User: The target is a BON domain-containing protein from Desulfovermiculus, possibly just one domain of it: MDQDSHRQDPSFQEEMEHLSDEEAEEAIWDRIVDQAEVDMENLHLQCQNGVVSVEGLLPSALQYHELMRVLRDELNLEHVVDRIRIQDEVNLGDDEDLDLYIPDEE

The starting binder is an 88-residue minibinder: PSPEEAFEELERAFREIAEDPSLSPEEKIRRLRRTFRAYLRFHFARARRLKERLSGEEYEEYRRRYQWPRIGRGMKLMNRTIRRVAAQ

Folding the sequences together gives this model.
Amino acid sequence: MDQDSHRQDPSFQEEMEHLSDEEAEEAIWDRIVDQAEVDMENLHLQCQNGVVSVEGLLPSALQYHELMRVLRDELNLEHVVDRIRIQDEVNLGDDEDLDLYIPDEE
Amino acid sequence: PSPEEAFEELERAFREIAEDPSLSPEEKIRRLRRTFRAYLRFHFARARRLKERLSGEEYEEYRRRYQWPRIGRGMKLMNRTIRRVAAQ
Repeated sequence: MDQDSHRQDPSFQEEMEHLSDEEAEEAIWDRIVDQAEVDMENLHLQCQNGVVSVEGLLPSALQYHELMRVLRDELNLEHVVDRIRIQDEVNLGDDEDLDLYIPDEE
Repeated sequence: PSPEEAFEELERAFREIAEDPSLSPEEKIRRLRRTFRAYLRFHFARARRLKERLSGEEYEEYRRRYQWPRIGRGMKLMNRTIRRVAAQ
């Protein structure tokens, strides 16, 4: 048996335990900037007591998948509250009426 | 600097990087990201200083109403600039 070839870097979650909420938010933004092309202008990301919440609107399902891959797979965050809506068809200015796209429930 | 001046400086820096003929697209993209990180740090540092002077409600309102949109606007500009540079 080989020994630990576990390549478990200290998780980002563990590093967050040593950061204030604001420092954790800044670190998460920095990682998103490095690892994904996501248009965050209509999102609000915050960290409170180790729980990361993201809410708002993303332009496409592709960007949603990219963001969630970074948060869950790259950063290995276990406690992500996801209140993101996907704009897909809605758009842009047409009459923004409440055509919210909520994949879960609605 | 004020948040408005910081955004104007960000815009100017992005334009200078994107238009610099001595830089490869890959180098431009790295510099765009580095410049945005400095903008991000500016906003988090400013919020920390305001936290000492605002009530908890005022601080949360500042972050939701001003900080997050300002950071997001900068990121949208960065991503648009990266797309233009990658197409060069």

Where do they meet?

Advisor: The binder's second and third helices lie against a target helix where hydrophobic Trp29, Ile32 and Val33 sit among acidic Glu22, Glu25, Glu26, Asp30 and Asp34. The site continues through the target's loop from Glu37 to Glu41 and onto a strand carrying His44, Leu45 and Gln46. All the structures and changes in binding here are computed, not measured.

User: Take the starting design as the baseline. Its Gly72, in helix 3, only grazes the target's Met40 and Glu41. What does Gly72Tyr do?

Advisor: Predicted affinity is about the same, so the baseline stays. The tyrosine lies against the target's Glu41 and His44 and hydrogen-bonds to His44 and the Leu43 backbone. However, the binder's Ile71 leaves target Trp29, and its Asn79 loses a hydrogen bond to target Asp39. The gains and losses may cancel.

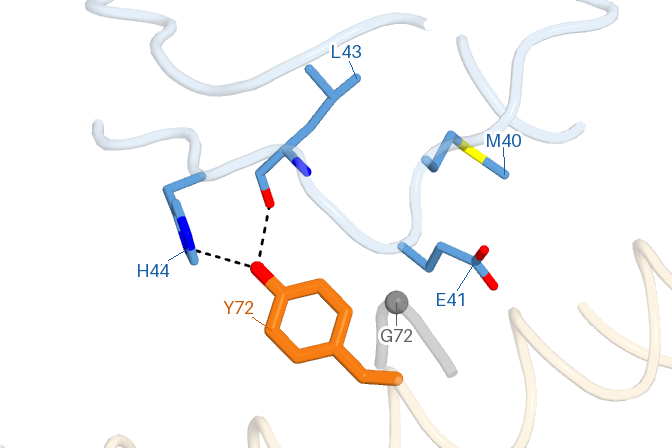
Gly72Tyr near target Met40, Glu41, Leu43 and His44, with the old residue gray, the new one orange and the target's residues blue. Here and below, any dashes link polar atoms that lie close in one sampled model; the discussion ignores those that don't recur across predictions.

User: The binder's Arg37, in helix 2, forms salt bridges with the target's Asp30 and Asp34. What about Arg37Glu?

Advisor: This variant is predicted to bind far worse and is dropped. It has no reliable placement on the target, so its contacts are unknown. Putting a negative charge beside those aspartates probably turns attraction into repulsion.

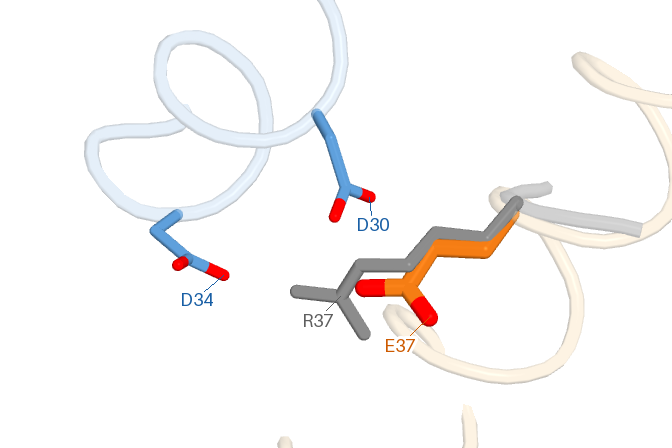
Arg37Glu with target Asp30 and Asp34.

User: Further along helix 2, Phe44 rests against the target's Glu25, Glu26 and Trp29. How does Phe44Leu fare?

Advisor: The mutation is expected to hurt, so Phe44 stays. The modelled complex is too uncertain to read contacts from. Leucine is hydrophobic too, but it may be a poor substitute for a broad aromatic ring against tryptophan and the glutamates' carbon chains.

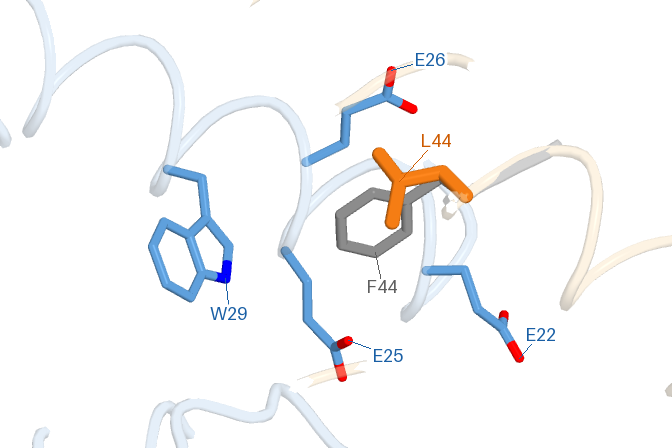
Phe44Leu laid onto the earlier design's pose, with target Glu22, Glu25, Glu26 and Trp29.

User: In helix 3, Arg73 brushes the target's Glu41, while Met75 nestles against its Trp29, Val33 and Met40. What if Arg73Lys and Met75Arg come together?

Advisor: Predicted affinity is lower, and neither is kept. No trustworthy binding arrangement emerges. Forcing a charged arginine into a hydrophobic patch is a plausible cause, but this variant cannot separate the two mutations.

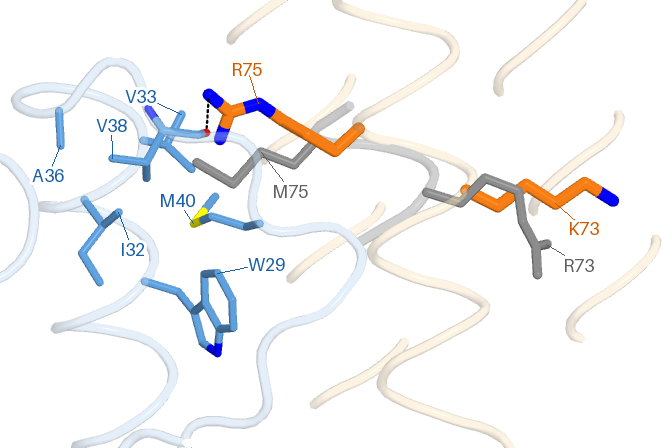
Met75Arg and Arg73Lys, with target Trp29, Ile32, Val33, Ala36, Val38 and Met40.

User: The binder's Arg33, in helix 2, leans on the target's Val33. What happens with Arg33Lys?

Advisor: It is predicted to bind better and becomes the baseline. Lysine keeps both the positive charge and the contact with target Val33. Its slimmer tip may fit this end of the target helix more easily, though the contacts offer no clear explanation.

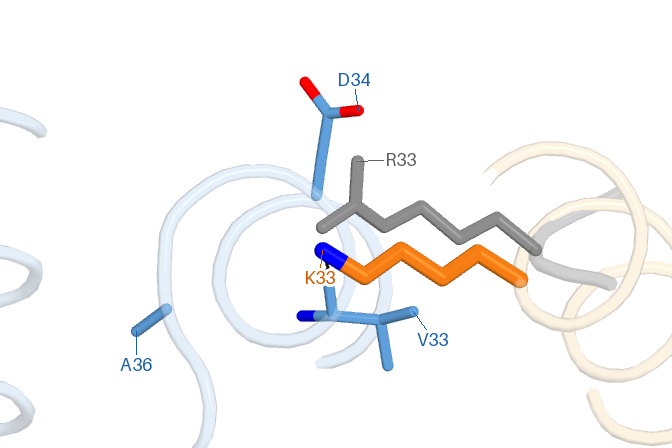
Arg33Lys beside target Val33, Asp34 and Ala36.

User: Lys33 now touches target Val33, and Leu40, on the same helix, touches target Trp29. How about Lys33Leu with Leu40Tyr?

Advisor: The pair is expected to hurt greatly and is set aside. Leu33 hardly reaches target Val33. Tyr40 meets the target's Trp29, Asp30 and Val33 and hydrogen-bonds to Asp30, while the binder's Arg41 gains salt bridges to target Glu26 and Asp30. Meanwhile, binder Arg37 no longer rests against Asp30, and binder Arg83 loses its salt bridge to target Asp39. Crowding by tyrosine or the loss of lysine's charge could be responsible. Either way, new contacts do not guarantee a better prediction.

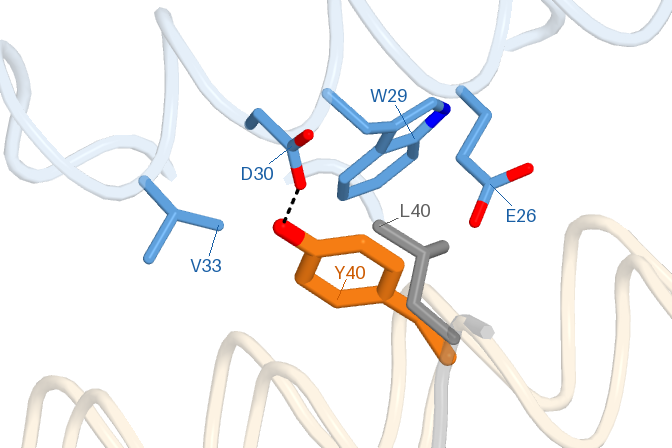
Leu40Tyr with target Glu26, Trp29, Asp30 and Val33.

User: Ile71, in helix 3, also sits against the target's Trp29. What does Ile71Met do?

Advisor: Predicted affinity is higher, so Met71 joins Lys33 in the baseline. Methionine keeps the contact with Trp29, and the binder's Phe36 now reaches that ring too, although the salt bridge from binder Arg83 to target Asp39 disappears. A flexible, unbranched side chain may let the helices close more snugly around the tryptophan.

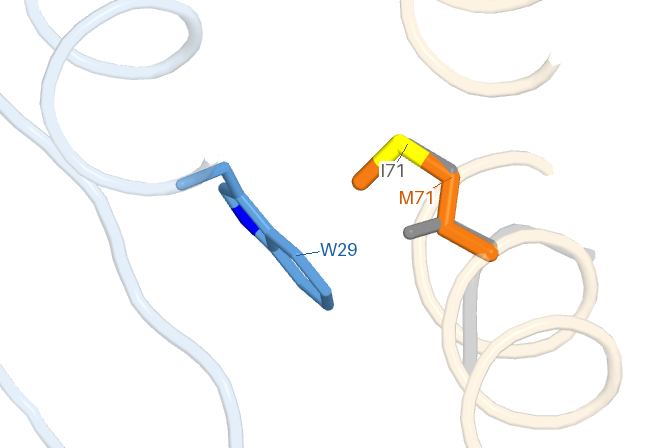
Ile71Met against target Trp29.

User: Arg53, in helix 2, has no lasting contact with the target. What about Arg53Ile?

Advisor: Binding is predicted to be essentially unchanged, and Arg53 stays. Isoleucine does not engage the target either, which probably explains why such a different side chain matters so little.

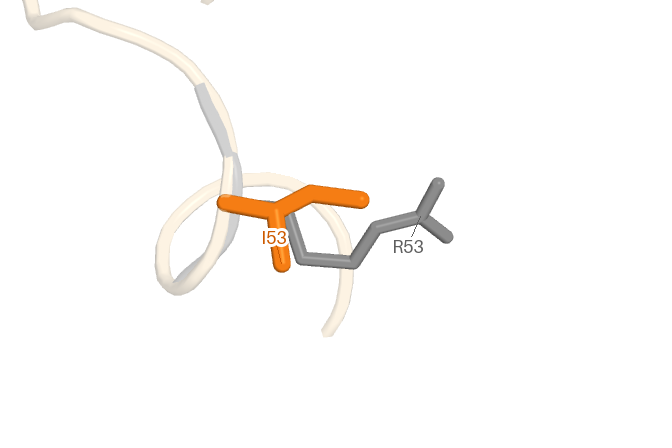
Arg53Ile, with the old binder laid onto the new pose and no target residue close enough to draw.

User: Back to the binder's Leu40, which lies against target Trp29. What comes of Leu40Ala?

Advisor: The variant is predicted to bind worse, so leucine remains. Alanine falls short of the target, and binder Lys33 loses a hydrogen bond to the target's Val33 backbone. The binder's Trp68 trades target Gln46 for Glu25, Trp29 and Leu45, but that apparently does not make up for the gap left beside Trp29.

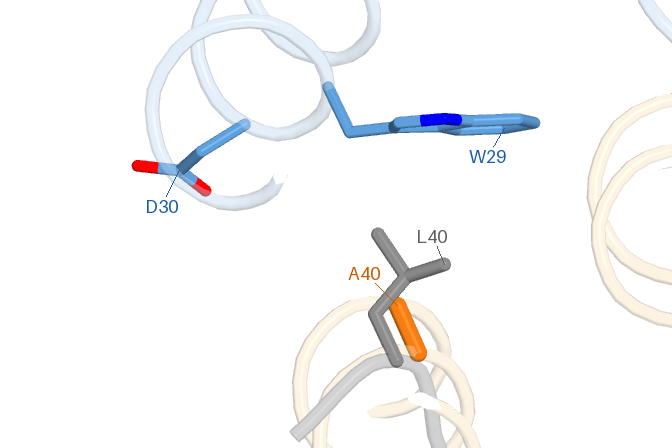
Leu40Ala near target Trp29 and Asp30.

User: Arg48, in helix 2, only skims the target's Glu26 in the current baseline. How does Arg48Pro fare?

Advisor: Predicted affinity holds about level, and the mutation is not adopted. Proline makes no persistent target contact, but binder Arg41 forms a salt bridge with target Glu26, and binder Phe44 and Ala47 reach target Glu22. Proline usually strains a helix, so these contacts may be compensating, or this spot may simply be tolerant.

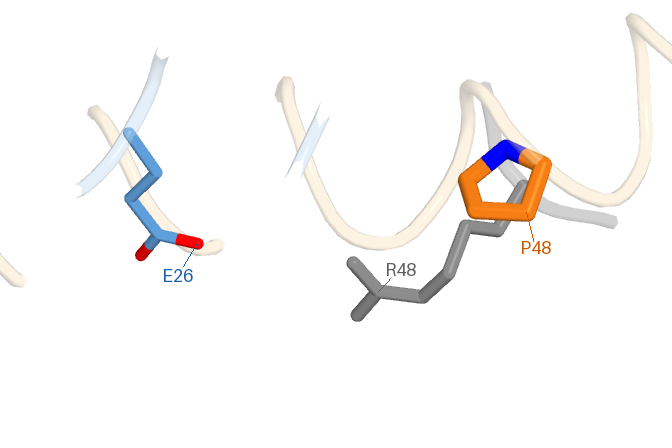
Arg48Pro near target Glu26.

User: Phe36, in helix 2, touches both Trp29 and Val33 of the target. What does Phe36Tyr do?

Advisor: It is expected to hurt, and Phe36 is retained. Tyrosine still meets target Val33 but loses Trp29. The added hydroxyl may be hard to accommodate in these hydrophobic surroundings, displacing the ring.

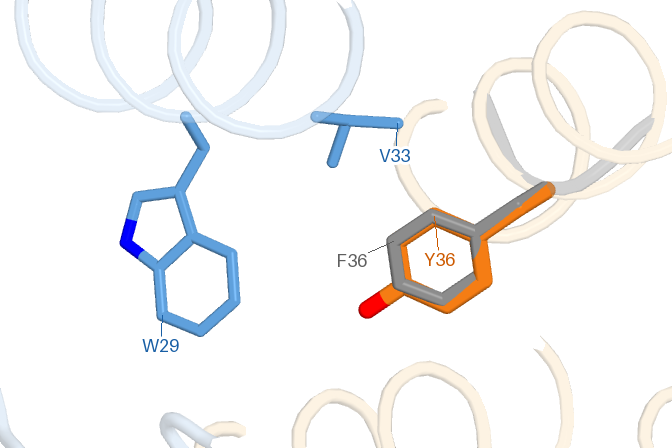
Phe36Tyr with target Trp29 and Val33, the old binder laid onto the new pose.

User: Neither Glu11 in helix 1 nor Ala86 in helix 3 makes regular contact with the target. What about Glu11Lys together with Ala86Arg?

Advisor: This variant is predicted to bind better, and both mutations enter the baseline. Arg86 forms a salt bridge with the target's Glu37, while Lys11 stays clear of the interface. The bridge is a plausible contributor, but both mutations also make the binder more positive toward an acidic target, so neither can take the credit alone.

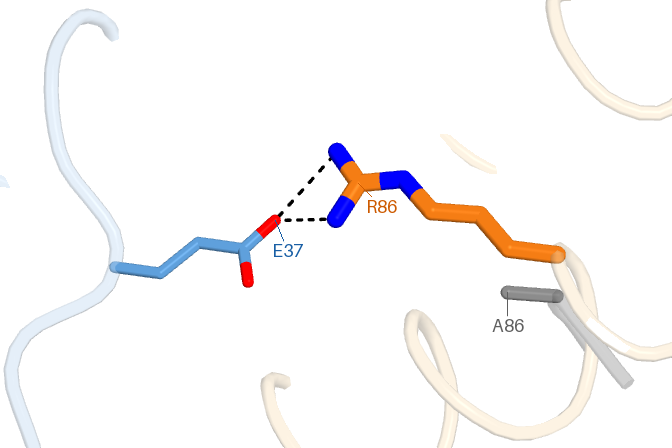
Ala86Arg with target Glu37.

User: The binder's Met75 now contacts the target's Trp29, Ile32, Val33 and Met40. What happens with Met75Leu?

Advisor: Predicted affinity is lower, so Met75 stays. Leucine keeps target Trp29 and Met40 but loses Ile32 and Val33. This patch seems to need methionine's reach and flexibility as well as its hydrophobicity.

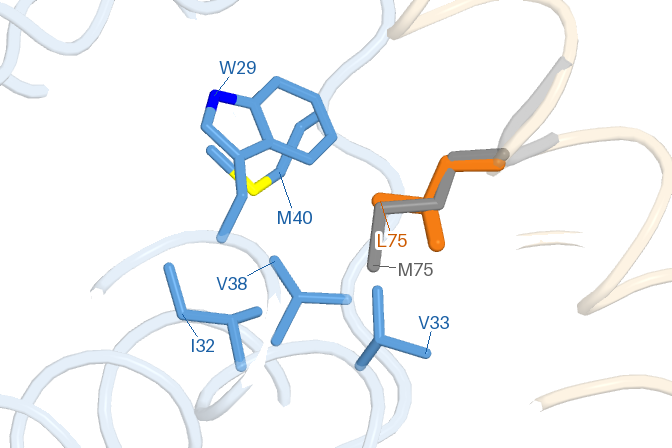
Met75Leu among target Trp29, Ile32, Val33, Val38 and Met40.

User: The binder's Phe44 still covers target Glu25, Glu26 and Trp29. How about Phe44Val?

Advisor: It is predicted to bind worse and is discarded. The binder shifts on the target, and valine touches only Glu26. It is probably too small to cover the surface that the ring does.

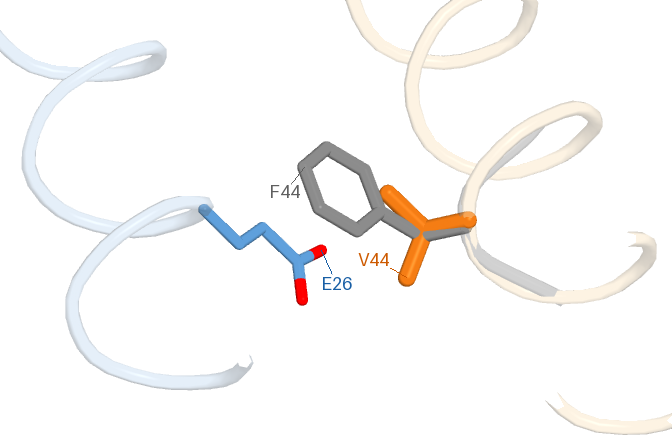
Phe44Val with target Glu26, the old binder laid onto the new pose.

User: Arg80, in helix 3, has no consistent partner on the target. What does Arg80Gln do?

Advisor: The mutation is expected to make little difference, and the baseline stands. Glutamine finds no stable partner either, suggesting that this particular positive charge contributes little.

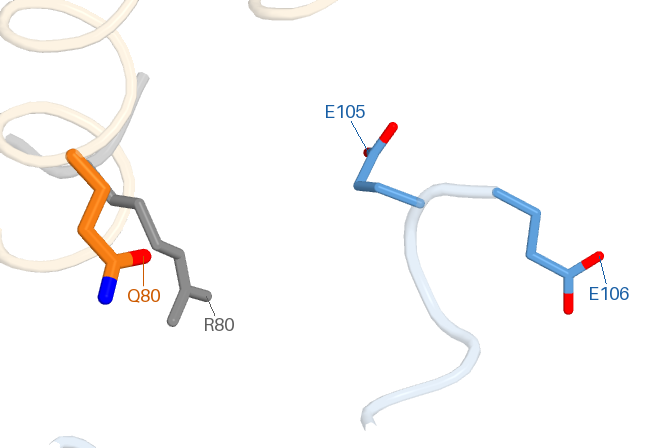
Arg80Gln with target Glu105 and Glu106.

User: And Arg80Asn, replacing the same unpaired arginine?

Advisor: Again, predicted affinity is about the same, so Arg80 remains. The shorter asparagine also forms no lasting target contact, consistent with a position outside the working interface.

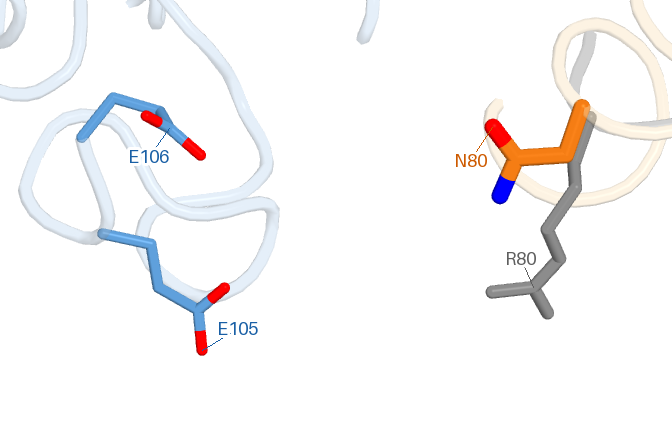
Arg80Asn with target Glu105 and Glu106.

User: What about Phe44Met, where the binder's ring meets target Glu25, Glu26 and Trp29?

Advisor: That mutation is expected to hurt and is not kept. Methionine touches the same target residues, so contacts alone do not explain the result. Since leucine and valine are also predicted to bind worse, the flat, rigid ring itself probably matters.

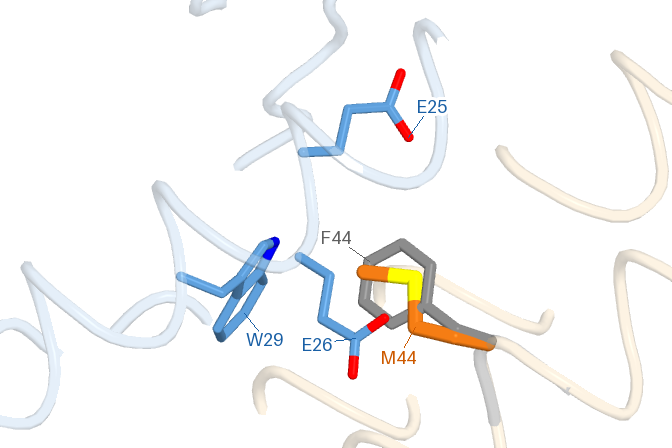
Phe44Met with target Glu25, Glu26 and Trp29, the old binder laid onto the new pose.

User: Asn79, in helix 3, lies against the target's Glu37 and hydrogen-bonds to its Asp39 and Val38 backbone. What does Asn79Pro do?

Advisor: Predicted affinity is far lower, and Asn79 stays. Proline only grazes target Val38 and Asp39. Farther away, the binder's Phe36 and Leu40 lose target Trp29, and its Lys33 loses the hydrogen bond to the target's Val33 backbone. Proline cannot donate asparagine's hydrogen bonds and may also distort the helix, which could explain such widespread losses.

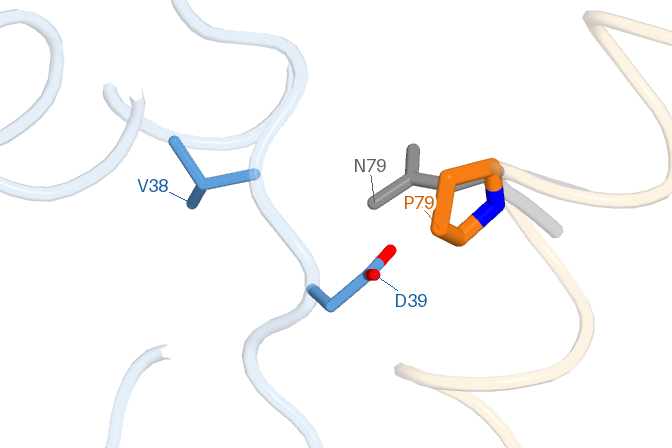
Asn79Pro with target Val38 and Asp39, the old binder laid onto the new pose.

User: Which design comes out best overall?

Advisor: The one carrying Glu11Lys, Arg33Lys, Ile71Met and Ala86Arg. It is predicted to bind far better than the starting design, and its interface is modelled with confidence.

Its sequence is: PSPEEAFEELKRAFREIAEDPSLSPEEKIRRLKRTFRAYLRFHFARARRLKERLSGEEYEEYRRRYQWPRMGRGMKLMNRTIRRVRAQ

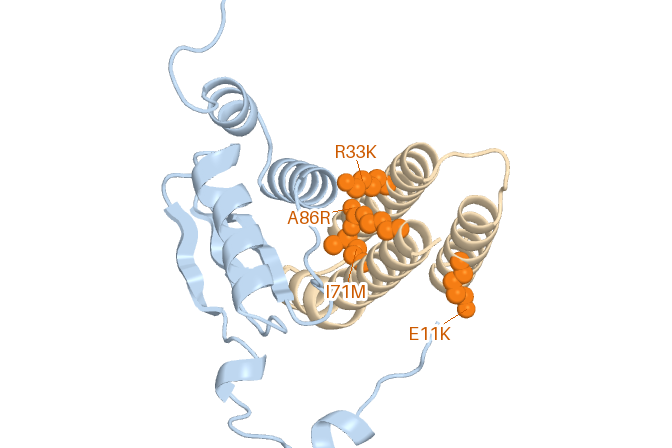
The final complex, with the target pale blue, the binder pale orange and side chains that differ from the start as orange spheres.

User: What does this target want from a binder?

Advisor: The predictions favor a close hydrophobic fit around the target's Trp29 and Val33. On the binder, that means phenylalanine at 36 and 44, leucine at 40 and flexible methionine at 71 and 75. Its Trp68 and Met78 complete that surface, though neither is varied here.

Around this core, the predictions favor positive and hydrogen-bonding side chains. Binder Lys33 bonds to the backbone of target Val33 and Asp34, Arg37 pairs with target Asp34, and Asn79 holds the target loop at Val38 and Asp39. Arg86 pairs with target Glu37, although its predicted benefit is seen only alongside Lys11. The binder's Lys51, Arg63 and Lys76 add salt bridges to target Glu22, Glu25 and Glu41, respectively, but their importance is untested. Binder positions 48, 53, 72 and 80 tolerate the substitutions tried, with no clear predicted gain.

The predictions argue most strongly against a negative charge at binder position 37, proline at 79, and Lys33Leu combined with Leu40Tyr. They also disfavor shrinking Leu40, adding a hydroxyl to Phe36, replacing Met75 with leucine or pairing Met75Arg with Arg73Lys, and giving up the aromatic ring at 44.